Mutating a nanobody against ExsA

A tyrosine stood out on one helix of the target, its aromatic ring offering a surface to pack against, with a glutamine and a leucine a turn further along. The target was ExsA, the exoenzyme S synthesis regulatory protein of Gammaproteobacteria, and the binder was a 116-residue nanobody.

Target sequence: MIYALIDLRIKELLLLLAHGQQGASLLSVFRQLSNRQAERLQSFMENNYLKEWKLNEFAKEFGMGLTTFKELFSTIYNTSPRAWISERRIMYAHQLLINTDLSIVDISMEAGFSSQSYFTQSYRKRFGFTPSRARGDHDE

Starting nanobody: QLQLVESGGGLVQAGGSMRLSCAASGTITNYVMGWHRQAPGKQRELVAKIIGRYTRYDDSVKGRFTISRDNTKNTVYLQMNSLKVEDTAVYYCAAQPLTSNFIQYWGQGTQVTVSS

The predicted pose of the binder on its target:
């Protein structure tokens, strides 16, 4: 019963969109709701990208299924969740490298990498040199 | 689009303490957050910055000032102890995106005046 009434309301809104000035007002409301969900995802990801979660756990904590989460993420960011998270973690690690005395092992762990090996490979791919070279270490 | 508003400044006697607050309009976890200060006729200089849970301080304030943040309130703090007349300045909150080597957002500043 209630879902049929919601579906009817959605169809009413679509018809109003087709008919001029009230359609413009309704479009403005829909744009606001879409913007709020984008802002909600952006805030969620900015607060959680360092969490030791699998991708389905990100989706669950955001409140949707994995397939729906990936689709929403792609619409908003134009990239995959995994690629976005990796980029943010590598940039955080880069800031730690240049601004602290933390060991490279500690940086990889703090930035949420599961291994120093993967961190080093990802860092080199992003910057063209290893974390050790970025710091001026000569013991390789 | 990040807005930064400082508060907590004012007049304090030398040897005293003061805490500054910087309220951000959005999420701060993707920024290197910092405090800078500018004394009259001088260039703006770094005081402290915080990157994740790690901090860095100018040598002139080490052991006296503590930067901290509360990500749930999108707020950065500067606890200033053992204040000196030389600490008199306008204090600015700053936000540098993790993807940049440049500060992108500044607050309007709060005056701190240390009297002898």
């Amino acid at each position: 019963m209630i879902y049929a009434l919601i579906d009817l309301r959605i169809k009413e809104l679509l018809l109003l969109l087709a008919h001029g000035q009230q359609g413009a007002s309704l479009l403005s409301v829909f744009r606001q709701l879409s913007n709020r969900q984008a802002e909600r995802l952006q805030s969620f990801m900015e607060n959680n990208y360092l969490k030791e979660w699998k991708l389905n756990e990100f989706a669950k904590e955001f409140g949707m299924g994995l397939t729906t989460f990936k689709e929403l993420f792609s619409t908003i960011y134009n990239t995959s969740p995994r690629a976005w998270i990796s980029e943010r973690r590598i940039m955080y690690a880069h800031q730690l490298l240049i601004n602290t005395d933390l060991s490279i092992v500690d940086i990889s762990m703090e930035a949420g990498f599961s291994s120093q090996s993967y961190f080093t490979q990802s860092y080199r791919k992003r910057f063209g040199f290893t974390p050790s070279r970025a710091r001026g270490d000569h013991d390789e | 689009q990040l807005q930064l508003v400082e508060s907590g400044g004012g007049l304090v006697q030398a040897g005293g303490s003061m805490r500054l607050s910087c309220a951000a309009s959005g999420t701060i976890t993707n920024y290197v957050m910092g405090w800078h200060r500018q004394a009259p006729g001088k260039q703006r200089e770094l005081v402290a910055k915080i990157i994740g849970r790690y901090t860095r301080y100018d040598d002139s304030v080490k052991g006296r000032f503590t930067i901290s943040r509360d990500n749930t309130k999108n707020t950065v703090y500067l606890q200033m102890n053992s204040l000196k007349v030389e600490d008199t300045a306008v204090y600015y909150c700053a936000a540098q995106p993790l993807t940049s080597n440049f500060i992108q957002y500044w607050g309007q500043g709060t005056q701190v005046t240390v009297s002898s």

Every structure and binding effect described here was computed, and none was measured. Residues are numbered sequentially along each chain, without an antibody numbering scheme.

At the start, the nanobody's first binding loop, CDR1, lay against the target's Ser43, Glu46 and Gln95. CDR2 covered a patch running from Tyr92 to Glu110, and CDR3 met Met91, Tyr92 and Gln95. Each candidate was built on, and compared with, the best design so far, called the template.

1. L98T changed a CDR3 leucine that rested on target Tyr92 and Gln95 and hydrogen-bonded to Gln95 through its backbone. The prediction was that, should this mutation be made, recognition of ExsA would improve. Thr98 formed a hydrogen bond to target Arg88, binder Thr99 settled against that arginine, and binder Asn101 reached Gln95. These gains may have outweighed the bonds that binder Thr29 and Arg56 lost to the target's backbone. L98T was carried forward.

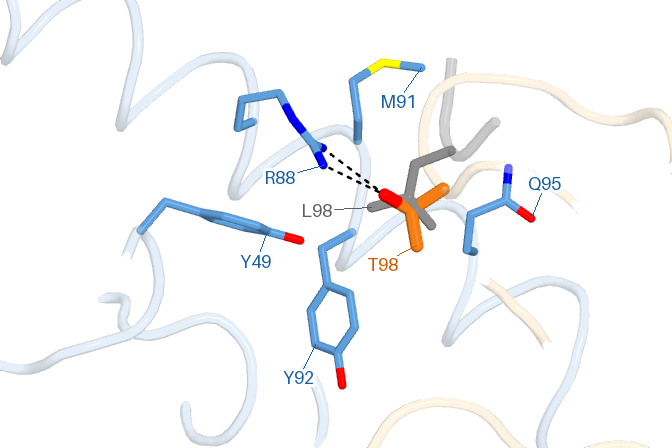
L98T, with the old side chain in gray, the new one in orange, and target Tyr49, Arg88, Met91, Tyr92 and Gln95 in blue. The close-ups each come from a single predicted structure, whose polar contacts are dashed; a bond that most other predictions lack is treated as absent in the text.

2. T55H replaced a CDR2 threonine that had no lasting contact with ExsA. Of the two, the template and the T55H variant, neither was predicted to be the better binder. The histidine found no steady partner either, which probably explained the tie, and the template was kept.

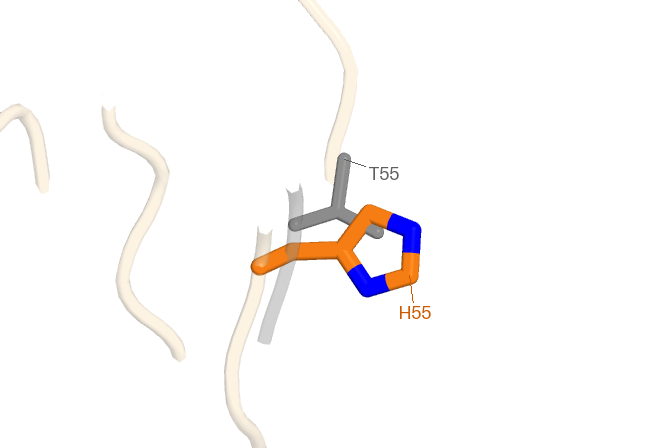
T55H, with no target residue near enough to be drawn.

3. Y54F/N101E altered two loops. In CDR2, Tyr54 lay against target Leu96, Thr100, Leu102 and Glu110 and hydrogen-bonded to Glu110, while in CDR3 Asn101 bonded to Gln95. Predicted binding after the pair was, tentatively, unchanged. Phe54 kept most of the packing but lost the hydrogen bond, and Glu101 switched to target His94. The tyrosine hydroxyl looked dispensable, unless the two effects had cancelled. Neither mutation was retained.

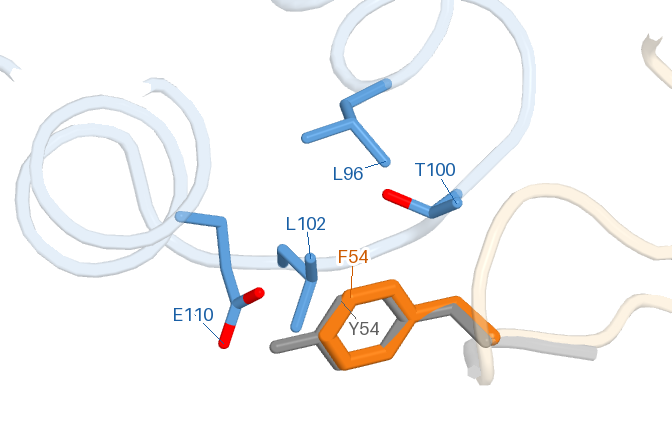
Y54F beside target Leu96, Thr100, Leu102 and Glu110.

4. I28V/N101D shortened a CDR1 isoleucine with no steady target contact and put a charge on the CDR3 position that bonded to target Gln95. In the model, the change seemed to help a great deal. Binder Asp101 hydrogen-bonded to both His94 and Gln95 of the target, while Val28 still had no stable partner. A short carboxylate may have suited those neighboring donors, although the aspartate was never tested alone. Both mutations entered the template.

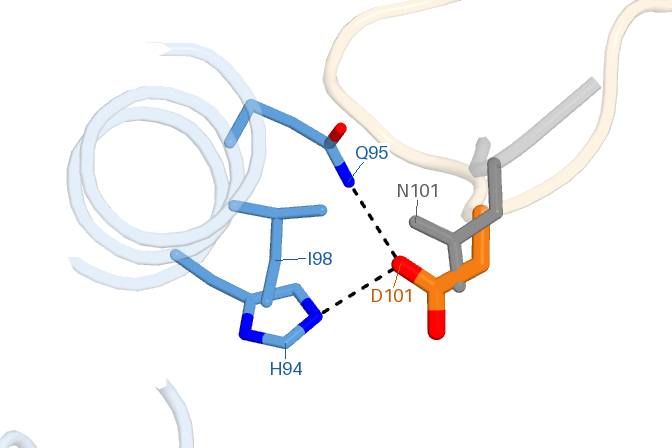
N101D with target His94, Gln95 and Ile98.

5. S100Q lengthened a CDR3 serine whose backbone hydrogen-bonded to target Gln95. Per the model, it probably impaired recognition of ExsA. Gln100 kept that bond and added nothing, while binder Arg56 lost its bond to the backbone of target Ile98. The local contacts did not explain the decline, and the serine stayed.

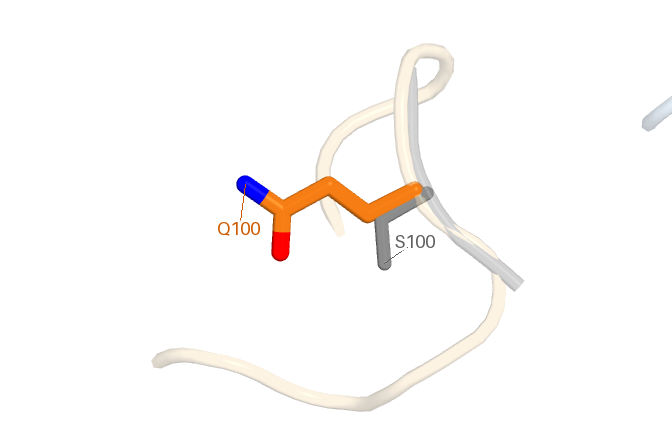
S100Q, with no target residue within drawing distance.

6. V32S/T98A changed a CDR1 valine that leaned on target Asn99, along with the threonine that bonded to Arg88 and touched Tyr92. Modelled engagement of the target by this variant waned. Ser32 had no steady contact, and Ala98 touched Arg88 without a hydrogen bond. Binder Ile51 and Arg56 gained contacts with Asn99, but binder Asn30, Lys49 and Arg56 lost bonds to Glu46, Asn99 and Ile98, respectively. Either mutation could have been responsible, and both were dropped.

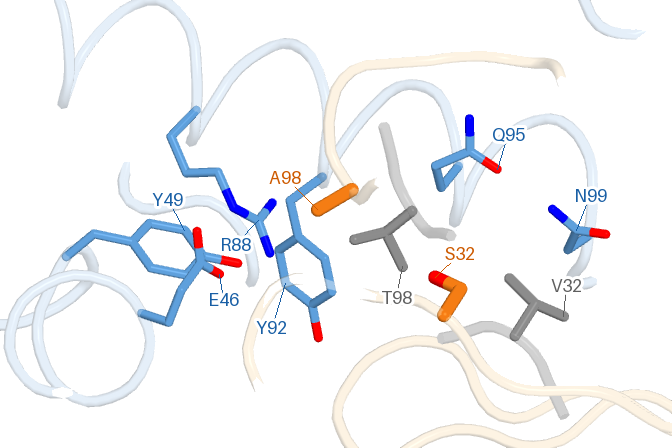
V32S and T98A among target Glu46, Tyr49, Arg88, Tyr92, Gln95 and Asn99.

7. N30E/Y54M replaced binder Asn30, which hydrogen-bonded to target Glu46 and Arg88, and Tyr54, which touched Leu102 and bonded to Glu110. Should both be made, the model indicated, recognition would deteriorate sharply. The variant could not be placed reliably on ExsA, leaving no contacts to interpret. Repulsion between the new glutamate and Glu46 was plausible, but the methionine could not be ruled out. The template stood.

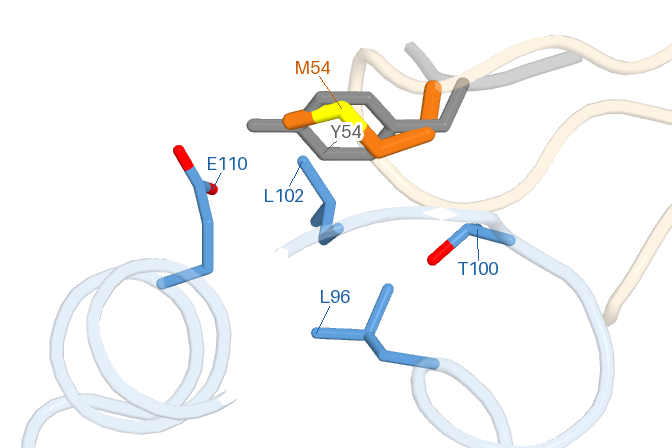
Y54M with target Leu96, Thr100, Leu102 and Glu110.

8. Y54V/R56Q changed the same tyrosine together with CDR2's Arg56, which bonded to the backbone of target Ile98 and formed a salt bridge with target Asp101. Between template and variant, the better predicted binder was the template, by a wide margin. Val54 still packed well, around target Leu96 and Leu102, but Gln56 offered only a hydrogen bond to target Asp101, and binder Val32 and Ile51 lost their contacts with Asn99 and Gln95. Losing the arginine's reach and charge may have contributed. The pair was discarded.

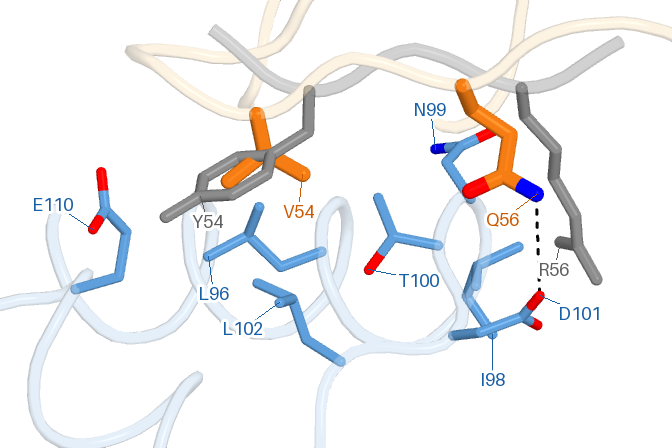
Y54V and R56Q near target Leu96, Ile98, Asp101, Leu102 and Glu110.

9. Y54G removed the side chain that lay on target Leu102 and hydrogen-bonded to Glu110. Computed binding after this mutation was, tentatively, improved. Gly54 only grazed target Thr100 and Leu102, but its neighbor Thr55 now formed a backbone-to-backbone hydrogen bond with target Asp101. Farther away, binder Asn30 gained a bond to Tyr49 and binder Asp101 lost its bond to His94, among other shifts. Glycine's small size and flexibility probably let the CDR2 backbone approach the target loop. Y54G joined the template.

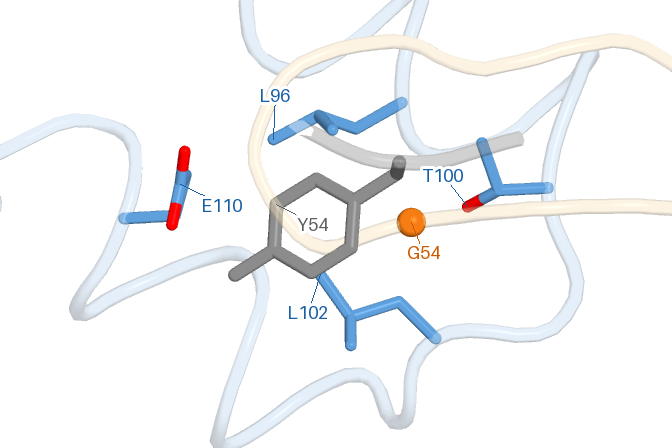
Y54G alongside target Leu96, Thr100, Leu102 and Glu110.

10. G52E/G54M put side chains on two CDR2 glycines, the first brushing target Tyr92 and Glu110, the second Thr100 and Leu102. The change seemed to hurt predicted binding badly. Glu52 packed against Tyr92 and Met54 against Leu96, Thr100 and Leu102, yet binder Thr55 lost its backbone bond. Added bulk may have displaced the loop, and an acid near Glu110 may have added repulsion. Both glycines stayed.

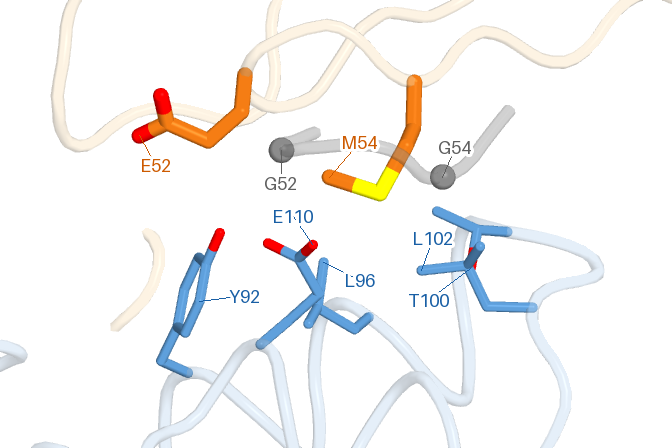
G52E and G54M with target Tyr92, Leu96, Thr100, Leu102 and Glu110.

11. R53K exchanged one positive residue for another at a CDR2 position that formed a salt bridge with target Glu110. According to the model, it probably left recognition intact. Lys53 rested against Glu110 without the bridge, suggesting that a long, positive side chain nearby was enough. The template kept its arginine.

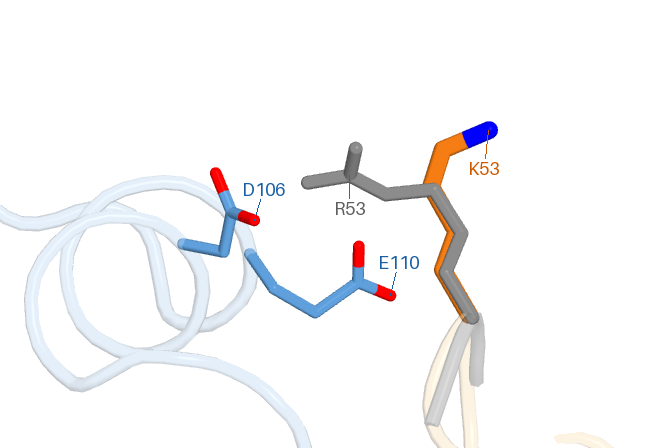
R53K near target Asp106 and Glu110.

12. R56H/T99I altered CDR2 and CDR3. Binder Arg56 bonded to the backbones of target Ile98 and Thr100, lay along Asn99 and Thr100, and paired with target Asp101, though close to the like charge of Arg135. Binder Thr99 touched Arg88 and Met91. Predicted engagement persisted essentially unchanged. His56 hydrogen-bonded to target Asp101, and Ile99 touched Arg88. New contacts from binder Ile51 and Thr98 to Gln95, or relief from Arg135, may have offset the losses. The pair was not adopted.

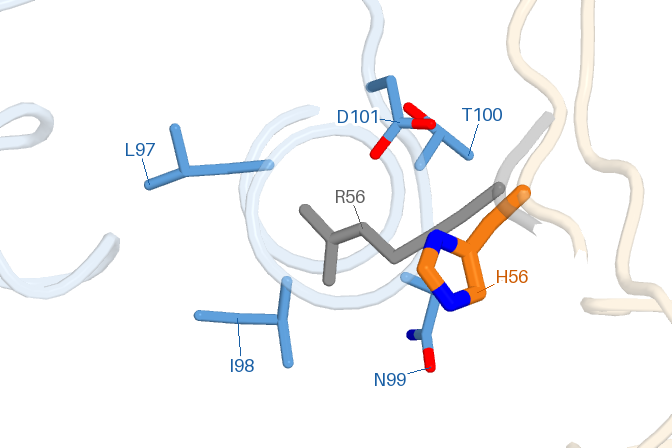
R56H beside the target stretch from Leu97 to Asp101.

13. T29K/I51V changed a CDR1 threonine that skimmed target Tyr92 and a CDR2 isoleucine seated on Tyr92 and Leu96. Were both made, recognition was expected to continue much as before. Lys29 reached the backbone of target Asn47, while Val51 kept Leu96 but lost Tyr92. A polar gain may have balanced a packing loss, and the template remained as it was.

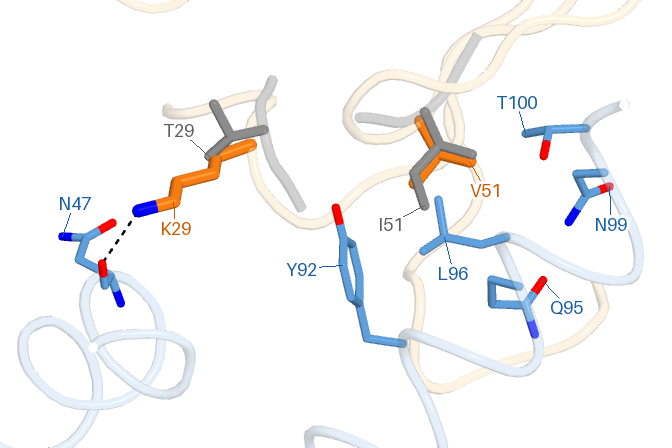
T29K and I51V with target Asn47, Tyr92, Gln95 and Leu96.

14. V32F placed an aromatic ring where the binder's valine nestled against target Gln95 and Asn99. Of the two designs, the template was by far the better predicted binder, and it was kept. The model found no dependable arrangement for the variant on ExsA. Phenylalanine was probably too large for the space that valine occupied.

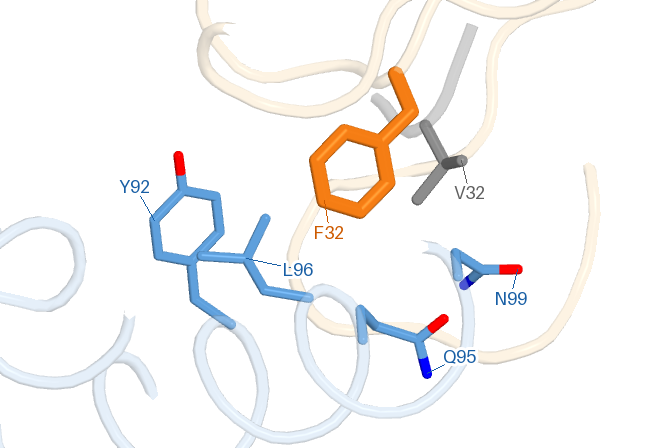
V32F with target Tyr92, Gln95, Leu96 and Asn99.

15. R56L put a hydrophobic side chain in place of the arginine that bonded to the target's backbone at Ile98 and Thr100 and paired with target Asp101. Binding after this mutation was, as a tentative prediction, greatly reduced, and no trustworthy complex emerged. Leucine's side chain cannot form hydrogen bonds, whereas the histidine tolerated earlier could, so this spot appeared to need a suitable polar partner. Arg56 stayed.

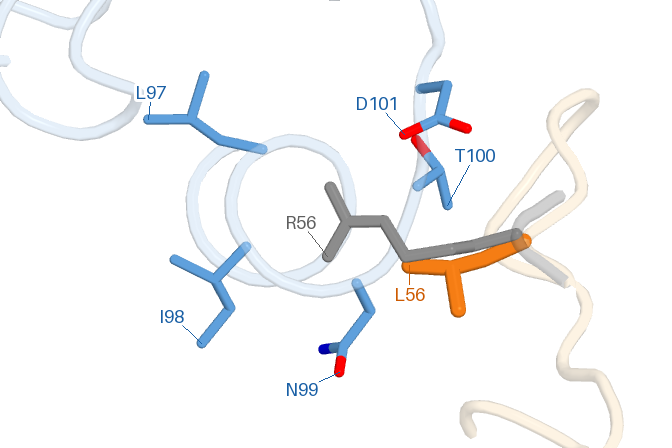
R56L, with the variant laid onto the earlier design's pose, beside target Leu97 through Asp101.

16. N30G/G54K removed the CDR1 asparagine that bonded to target Tyr49 and the backbone of Glu46, and enlarged the glycine that lightly touched Thr100 and Leu102. In the prediction, the change seemed to hurt severely. The nanobody's position was too uncertain for contacts to be assigned. Losing a CDR1 anchor, crowding CDR2, or both could have been the cause, and the candidate was set aside.

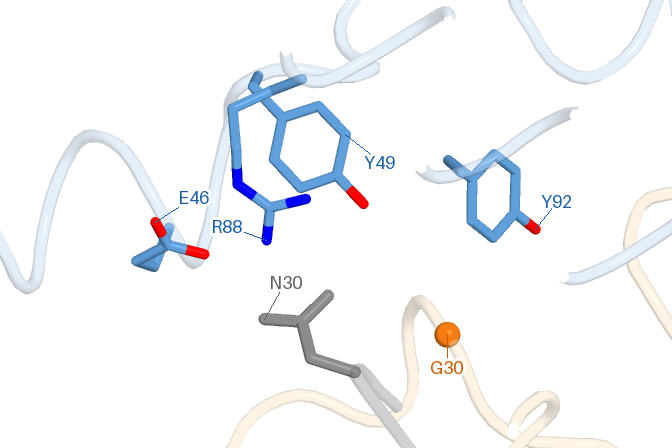
N30G with target Glu46, Tyr49, Arg88 and Tyr92.

17. N30Y/T98A replaced that same asparagine, the partner of target Glu46 and Tyr49, and trimmed the threonine that bonded to Arg88 and lay against Tyr92 and Gln95. Per the model, the pair probably enhanced recognition. Tyr30 spread across target Glu46 through Leu50, touched Tyr92 and hydrogen-bonded to the Leu50 backbone, while binder Thr27 and Thr29 gained contacts with Asn47. Ala98 bonded to Gln95 through its backbone, and binder Asp101 let go of that residue. The tyrosine's broad footprint was a plausible reason, though no candidate isolated it. Both mutations were kept.

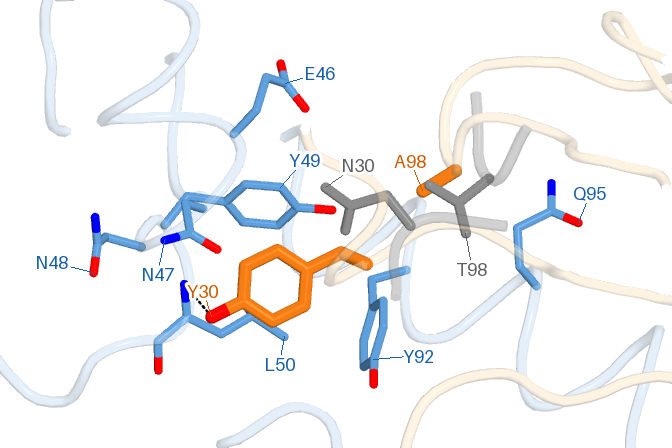
N30Y and T98A with target Glu46 through Leu50, Tyr92 and Gln95.

That candidate was the best design overall, carrying I28V/N30Y/Y54G/L98A/N101D relative to the start. It was predicted to bind far better than the starting nanobody, and its interface was modelled with confidence.

Final nanobody: QLQLVESGGGLVQAGGSMRLSCAASGTVTYYVMGWHRQAPGKQRELVAKIIGRGTRYDDSVKGRFTISRDNTKNTVYLQMNSLKVEDTAVYYCAAQPATSDFIQYWGQGTQVTVSS

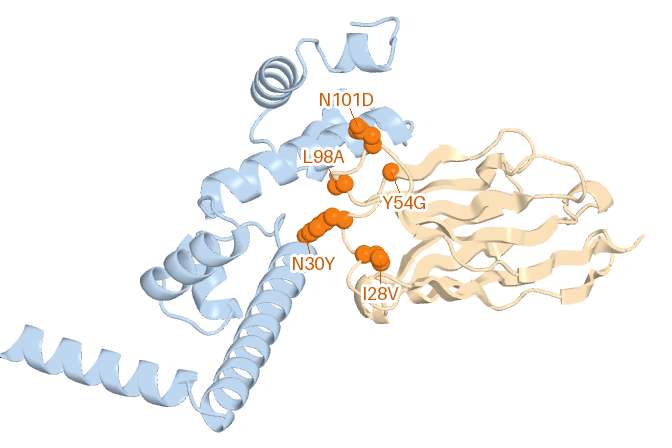
The whole final complex, with ExsA in pale blue, the nanobody in pale orange, and side chains that differ from the start as orange spheres.

The predictions favored a binder that covered the helix bearing target Tyr92, Gln95 and Leu96 and held on at both sides. At the center, that meant modest hydrophobic side chains at binder positions 32 and 51, Lys49 bonding to target Asn99, and a CDR3 backbone bonding to Gln95. Short residues suited CDR3: threonine or alanine at 98, serine at 100 and aspartate at 101, although the alanine and aspartate arrived in pairs of mutations and the aspartate's contacts did not last.

On one side, the favored design laid Tyr30 across target Glu46 to Leu50. On the other, it had a positive residue at 53 beside target Glu110, glycine at 54 next to the backbone bond from Thr55, and a hydrogen-bonding residue at 56 facing target Ile98 to Asp101, with arginine retained and histidine tolerated in one pairing. The predictions argued most directly against a bulky ring at 32, leucine at 56 and glutamine at 100. Less certainly, because the mutations came in pairs, they also disfavored glutamate or glycine at 30, serine at 32, glutamine at 56, and long side chains in place of the glycines at 52 and 54.